Minibinder design against a bacterial gamma-glutamylcyclotransferase

The target is a bacterial gamma-glutamylcyclotransferase, or possibly one domain of it: MKQNIACLGWGSLIWDPRNLPIQRSWFNDGPLIPVEFARQSKDDRITLVISPDARPVRSLWTLMDSDSLEVAKERLRQRERTKLKYIDDWSRGRPSPPTIPMLSEWAHARNVDAAIWTALPQGLNGDDNEKPGVEDVLKHLRALSGTARDNAEQYIRRAPRQIDTAYRRRIEAELHWLPTAGDK

The starting design is a helical minibinder of 66 residues: SDRAAAVDAFFDILEALIREDLAEARRLYQEFIERFGRERAQRYYGPYRSIYEQVLRDNPDALLRN

Structure prediction before any mutation:
Amino acid sequence: MKQNIACLGWGSLIWDPRNLPIQRSWFNDGPLIPVEFARQSKDDRITLVISPDARPVRSLWTLMDSDSLEVAKERLRQRERTKLKYIDDWSRGRPSPPTIPMLSEWAHARNVDAAIWTALPQGLNGDDNEKPGVEDVLKHLRALSGTARDNAEQYIRRAPRQIDTAYRRRIEAELHWLPTAGDK
Amino acid sequence: SDRAAAVDAFFDILEALIREDLAEARRLYQEFIERFGRERAQRYYGPYRSIYEQVLRDNPDALLRN
């Protein structure tokens, strides 16, 4: 029997899945997940990651073009260029993980048999696995220039409007990096 | 299905909370109680309680009393 495997997303997977084998467009009615702009990337963007203390947002989701959970996880790992331990999964019959408390109920409602998502750690300025404060995030973004600033701005503005986090509201208010009109 | 309708209705409550529309969140919560019962509302809210303390700030249980 074919296994329906969802990929949950909230960041660049939405507009830049690269070669991740997904069936099509993203649905906007994913489970509620606490994410925040709380991870410094190697190219100095501030990216969205699961942040247990953040208020939740409605994530997006799509179906993987694979019916093997192991294959789907490996492809997401490759797209993220990370370690497999930073790719979380769930499958029918398991309890919902603490960070997505109603995942099993959501999946049942949508005939989803398994789900995968990224669990990259928070961090800024070498303080790995700690949630940076919003003032430190703003200080980092204000210090950027040139290409690094343009890329950081585009990442934040391209994040879907429904990913309406507390830090995003501060960034919009103070840097005027408003969501682009094409991101719903 | 009844379960699918309940999950979607509950997520509507949470989305109203996220945008800090407490009047709408309370209205939707009351509708949820009428359609699906208080026990289910408490069961669905319980796993999200620790996450929503920051959103509700001073009164995380305010919706459960309705």
């Amino acid at each position: 029997m074919k296994q329906n495997i969802a990929c949950l997303g909230w960041g660049s997977l939405i507009w830049d899945p690269r070669n991740l084998p997904i069936q099509r467009s993203w649905f906007n009615d994913g489970p509620l997940i606490p994410v925040e702009f709380a991870r410094q990337s190697k190219d100095d963007r501030i990216t969205l990651v699961i942040s247990p203390d953040a208020r939740p947002v409605r994530s997006l989701w799509t179906l993987m073009d694979s019916d093997s959970l192991e294959v789907a996880k490996e492809r997401l790992r490759q797209r993220e260029r990370t370690k497999l331990k930073y790719i979380d999964d769930w499958s029918r019959g398991r309890p919902s993980p603490p960070t997505i408390p109603m995942l099993s109920e959501w999946a049942h409602a949508r005939n989803v048999d398994a789900a995968i998502w990224t669990a990259l750690p928070q961090g800024l300025n070498g303080d790995d696995n700690e949630k940076p404060g919003v003032e430190d995030v703003l200080k980092h973004l204000r210090a950027l220039s040139g290409t690094a600033r343009d890329n950081a701005e585009q990442y934040i503005r391209r994040a879907p409007r429904q990913i309406d986090t507390a830090y995003r509201r501060r960034i919009e208010a103070e840097l005027h990096w408003l969501p682009t009109a094409g991101d719903k | 299905s009844d379960r699918a309708a309940a999950v979607d209705a509950f997520f509507d409550i949470l989305e109203a909370l996220i945008r800090e529309d407490l009047a709408e969140a309370r209205r939707l919560y009351q509708e949820f109680i009428e359609r699906f019962g208080r026990e289910r509302a408490q069961r669905y809210y319980g796993p999200y309680r620790s996450i929503y303390e920051q959103v509700l700030r001073d009164n995380p249980d305010a919706l459960l009393r309705n």

The site combines the target's nonpolar P31, L32, P56, P101, M102 and W106 with its charged R55, R58, E105 and R110, and the binder meets it mainly through helices 1 and 3. All structures and outcomes here come from computation, not from experiment. Each variant adds swaps to the best design so far, called the working design.

1. R3→F with Y44→F is a predicted improvement on the starting design. In binder helix 1, R3 rests on target H108, while F3 reaches both H108 and E105. In helix 3, position 44 keeps its contact with target M102 without the hydroxyl. More nonpolar contact may help, but neither swap is tested alone. Both carry forward.

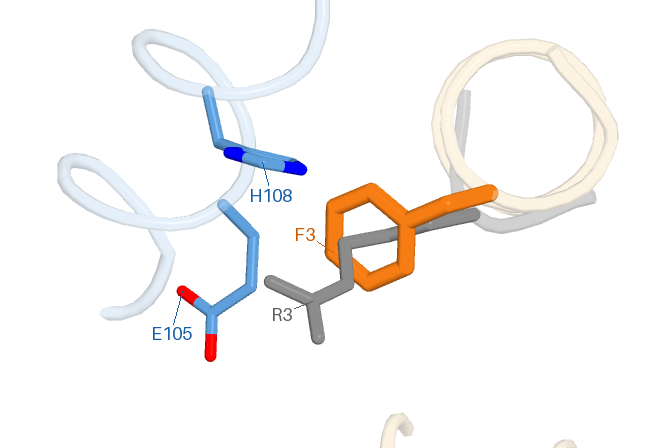
R3→F beside target E105 and H108, with the old side chain gray, the new one orange and target residues blue. Throughout, dashed lines are the polar contacts of just the one model drawn; some don't hold up in repeat predictions, and the text doesn't count them.

2. Introduced into the binder, Y48→S gives a greatly improved predicted affinity. The helix 3 tyrosine lies against target L32, P101 and M102, and serine keeps only M102. However, binder I51 now reaches target L32, and binder Q54 hydrogen-bonds to the backbone of target A54. Removing the bulky ring probably lets helix 3 settle more snugly. The swap is kept.

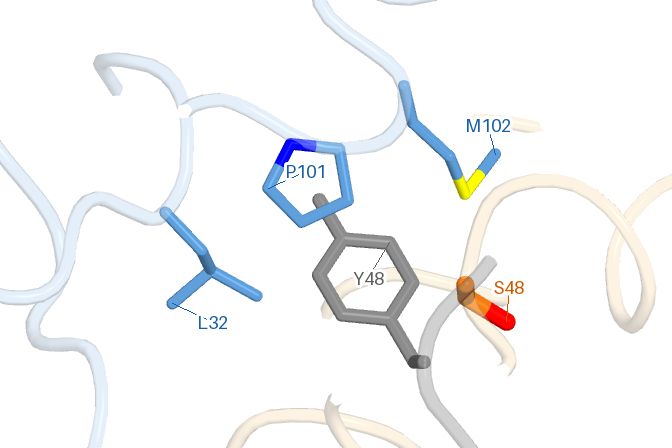
Y48→S with target L32, P101 and M102.

3. In the I13→V variant, modelled binding is about as strong as in the working design. Neither side chain at this helix 1 position has a lasting contact with the target, which may be why losing a methyl group matters little. I13 stays.

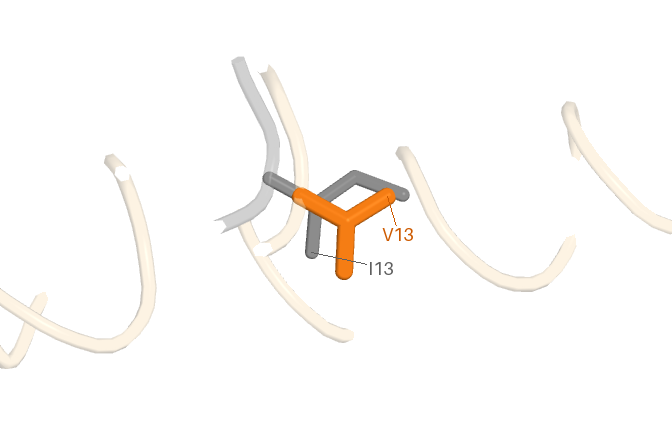
I13→V, with no target residue close enough to draw.

4. Versus the working design, the variant with F3→E, F11→Y and S50→G is predicted to be a far weaker binder. E3 gives up the ring's packing against target E105 and H108 and only grazes H108 and A109. Y11 in helix 1 keeps target P31, L32, R58 and W106 and adds M102. G50 in helix 3 loses a faint touch on target P101, and binder I51 leaves target L32. A negative charge near E105 or a helix loosened by glycine could be responsible, but the effects cannot be separated. None is kept.

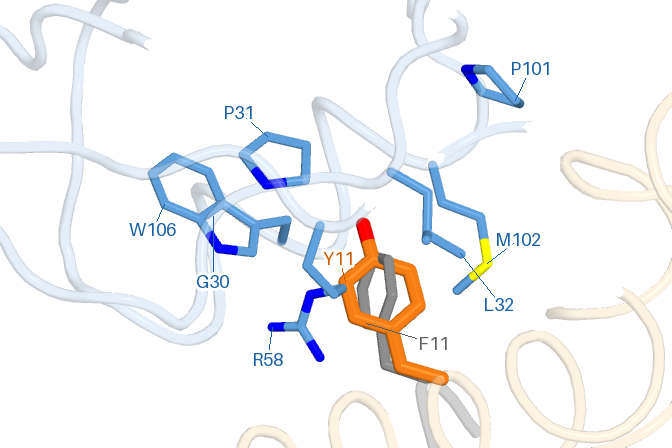
F11→Y among target residues including P31, L32, R58, M102 and W106.

5. V7→I, L14→F and I18→A together are a large predicted regression from the working design. All lie in helix 1. I7 keeps target E105 but loses A109, F14 only brushes target L32 where leucine sat firmly, and A18 loses target L32 and the backbone hydrogen bond to R55. The salt bridge to target R58 passes from binder E15 to D8. Binder Y52 gains target P56, but S48 and I51 lose target M102 and L32, respectively. The altered sizes seem to spoil the fit around L32, and the swaps are dropped.

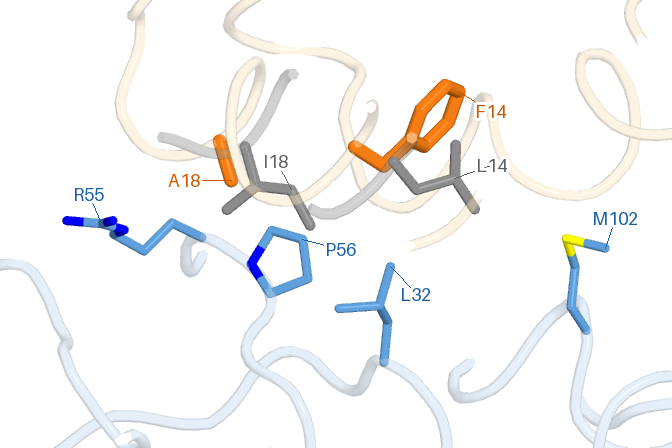
I18→A and L14→F with target L32, R55, P56 and M102.

6. On its own, F11→V lowers the predicted affinity. Phenylalanine spans target P31, L32, R58 and W106, whereas valine reaches only L32 and R58. Binder E15 also stops packing against target R58, and binder Q54 loses its hydrogen bond to target A54. Valine appears too small to cover this patch, and F11 stays.

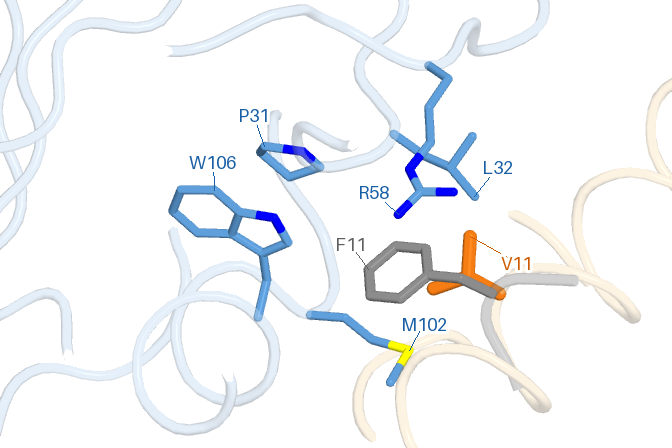
F11→V with target P31, L32, R58, M102 and W106.

7. In the E53→K variant, computed binding roughly matches that of the working design. This helix 3 position makes no sustained target contact with either charge, so the reversal probably goes unfelt at the interface. It is not adopted.

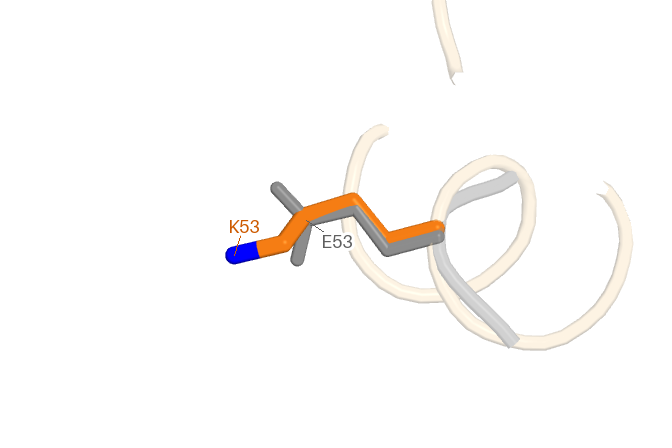
E53→K, with no target residue near enough to show.

8. Versus the working design, the variant with L22→F, R26→E and P47→K is expected to be the stronger binder. Positions 22 and 26 in helix 2 stay clear of the target. In helix 3, P47 only skims target P101, M102 and E105, while K47 lies against E105 and forms a salt bridge with it. Binder V55 also gains target R55. The new charge pair is a plausible cause, as is removing a proline from a helix, though no swap is isolated. All three carry forward.

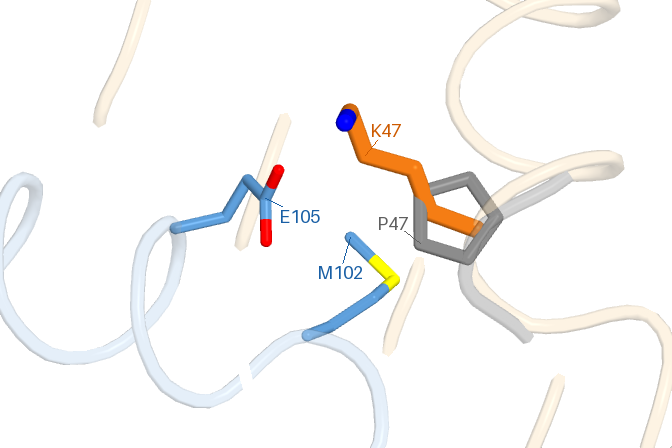
P47→K with target M102 and E105.

9. I18→D with Q54→L is a large computed step back from the working design. Binder I18 had covered target L32, R55 and P56, with a backbone hydrogen bond to R55. Binder Q54, in helix 3, had leaned on R55 and hydrogen-bonded to the target backbone at D53 and A54. The variant cannot be placed reliably, so its contacts are unknown. Aspartate would bring charge to a largely nonpolar patch, and leucine's side chain cannot form hydrogen bonds. Both are discarded.

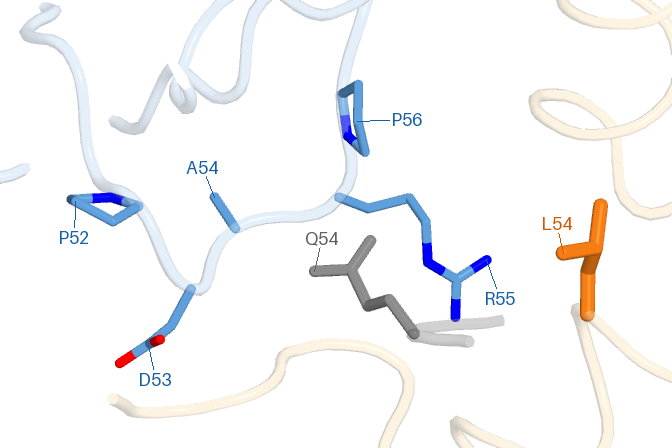
Q54→L laid onto the earlier design's pose, beside target P52 through P56.

10. Introduced together, A5→Q, L17→V and S50→G severely compromise predicted affinity. Binder A5 and L17 in helix 1 had no persistent target contact, and S50 only grazed target P101. No dependable pose emerges, and the old contacts do not explain the loss. S50→G also occurs in variant 4, which casts suspicion on glycine in helix 3 without proving the case. None is kept.

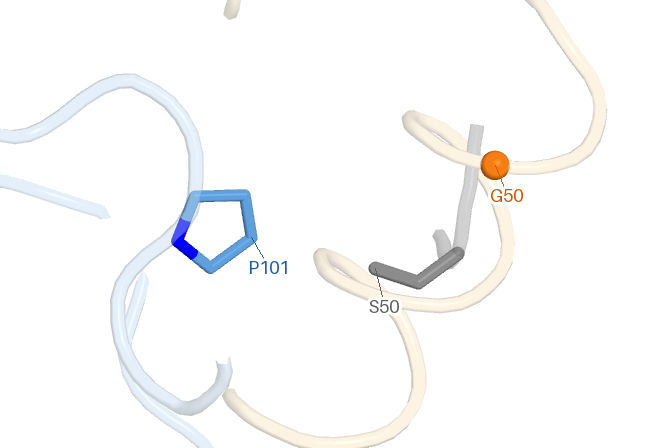
S50→G laid onto the earlier design's pose, near target P101.

11. In the Y52→F variant, predicted binding is about as strong as in the working design. Neither ring at this helix 3 position steadily engages the target, so the hydroxyl seems dispensable. Y52 remains.

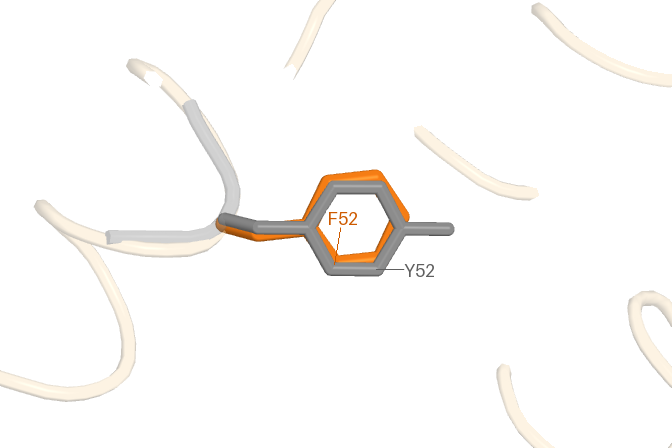
Y52→F, with no target residue within drawing range.

12. Versus the working design, the variant with E20→L and I51→L is modelled as a much weaker binder. E20, in a binder loop, had formed a salt bridge with target R55, and I51 had nestled against target L32, P56 and P101. The variant's placement is uncertain. Leucine cannot supply the charge at position 20, and its different branching may fit poorly at 51; either could account for the loss. Both are dropped.

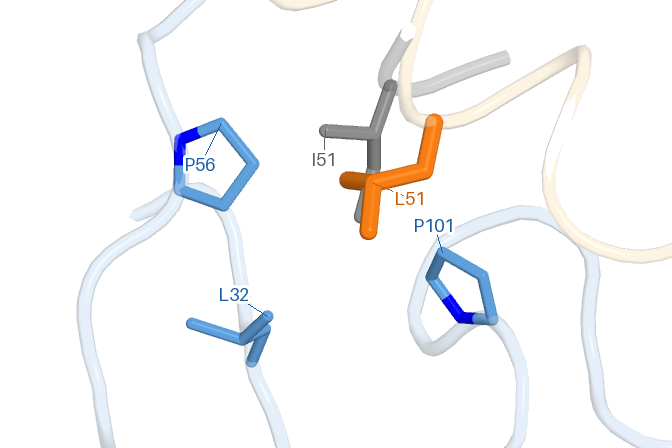
I51→L laid onto the earlier design's pose, with target L32, P56 and P101.

13. S50→T brings essentially no predicted change from the working design. Like serine, threonine makes only glancing contact with target P101, so its extra methyl group apparently adds little. S50 stays.

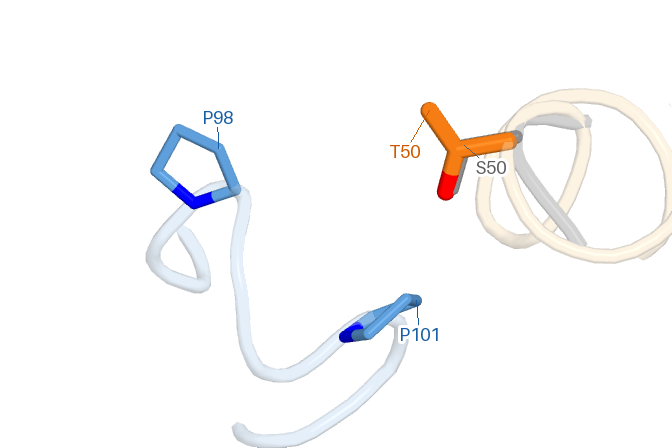
S50→T with target P98 and P101.

14. Introduced into helix 1, D8→N and E15→D reduce the computed affinity. At binder position 8, a hydrogen bond replaces the salt bridge to target R110, while the shorter D15 still pairs with target R58. Binder F11 loses target P31, binder I18 trades packing on target R55 and P56 for V57, and binder Q54 gains target P56. The lost charge, the shorter reach or both may shift helix 1. Neither swap is kept.

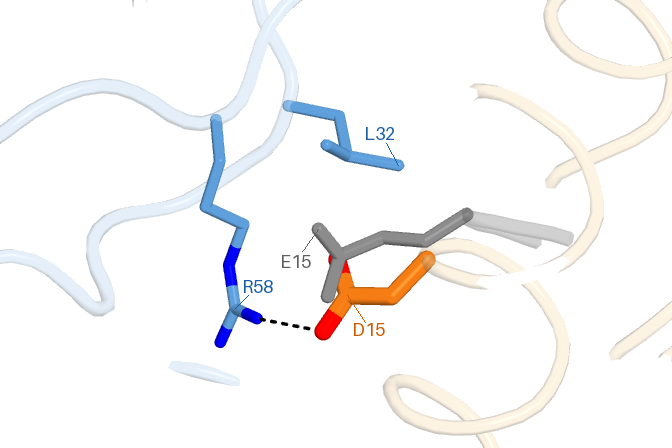
E15→D with target L32 and R58.

15. In the Q54→V variant, predicted binding is far weaker than in the working design. Glutamine's hydrogen bonds to the backbone of target D53 and A54 disappear, along with its contact with R55. The binder takes a different pose, in which V54 merely brushes target N19 and R75. This lone swap suggests that the long, polar side chain helps hold helix 3 in place, consistent with variant 9. Q54 stays.

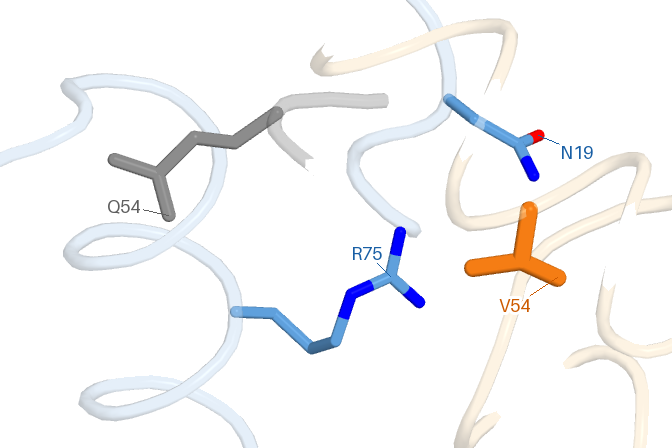
Q54→V with the old binder laid onto the new pose, near target N19 and R75.

16. Versus the working design, the variant with F11→Y and K47→L is predicted to be an about equally good binder. Y11 retains target P31, L32, R58 and W106 but not M102. L47 still rests on target E105 without the salt bridge, and binder F3 gains target A109. Unless the swaps offset each other, tyrosine is tolerated at 11 and is unlikely to explain variant 4, and the gain in variant 8 need not come from lysine's charge. The working design is unchanged.

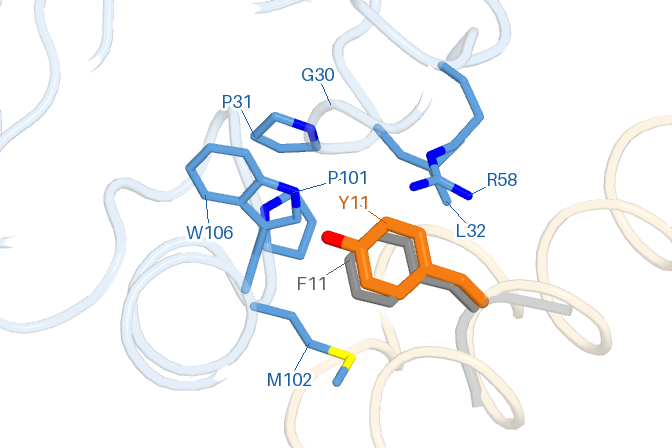
F11→Y with surrounding target residues including P31, L32, R58, M102 and W106.

17. A4→W is a large predicted regression from the working design. The small helix 1 alanine sits against target A109, whereas tryptophan finds no stable contact and the binder adopts another pose. There is probably no room for so large a ring where the helices meet. A4 stays.

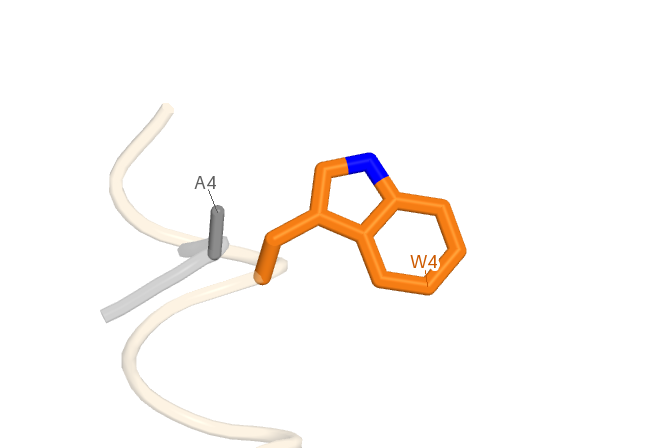
A4→W with the old binder laid onto the new pose and no target residue close enough to draw.

The best design overall is variant 8, carrying R3→F, L22→F, R26→E, Y44→F, P47→K and Y48→S. Its interface is modelled with confidence, and it is predicted to bind far better than the start.

Final sequence: SDFAAAVDAFFDILEALIREDFAEAERLYQEFIERFGRERAQRFYGKSRSIYEQVLRDNPDALLRN

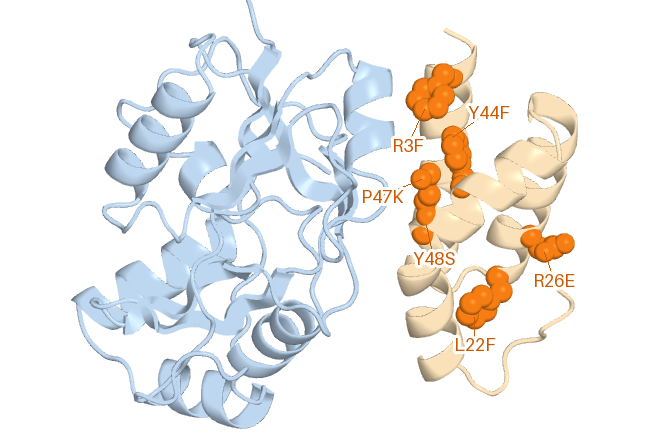
The whole final complex, with the target pale blue, the binder pale orange and side chains that differ from the start as orange spheres.

In binder helix 1, the predictions favor a small residue at 4 against target A109 and an aromatic ring at 11 over target P31, L32, R58 and W106. In helix 3, they favor serine over tyrosine at 48, beside target M102, and glutamine at 54 to hydrogen-bond with the target backbone at D53 and A54.

Combined swaps give less certain support to phenylalanine at binder positions 3 and 44, to aliphatic L14, I18 and I51 around target L32, and to lysine or leucine at 47 against target E105. They also point to keeping the binder's acidic D8, E15 and E20 opposite target R110, R58 and R55, respectively. The predictions argue against bulk at 4, a small side chain at 11, a nonpolar one at 54 and, more tentatively, charge at 18 or glycine at 50.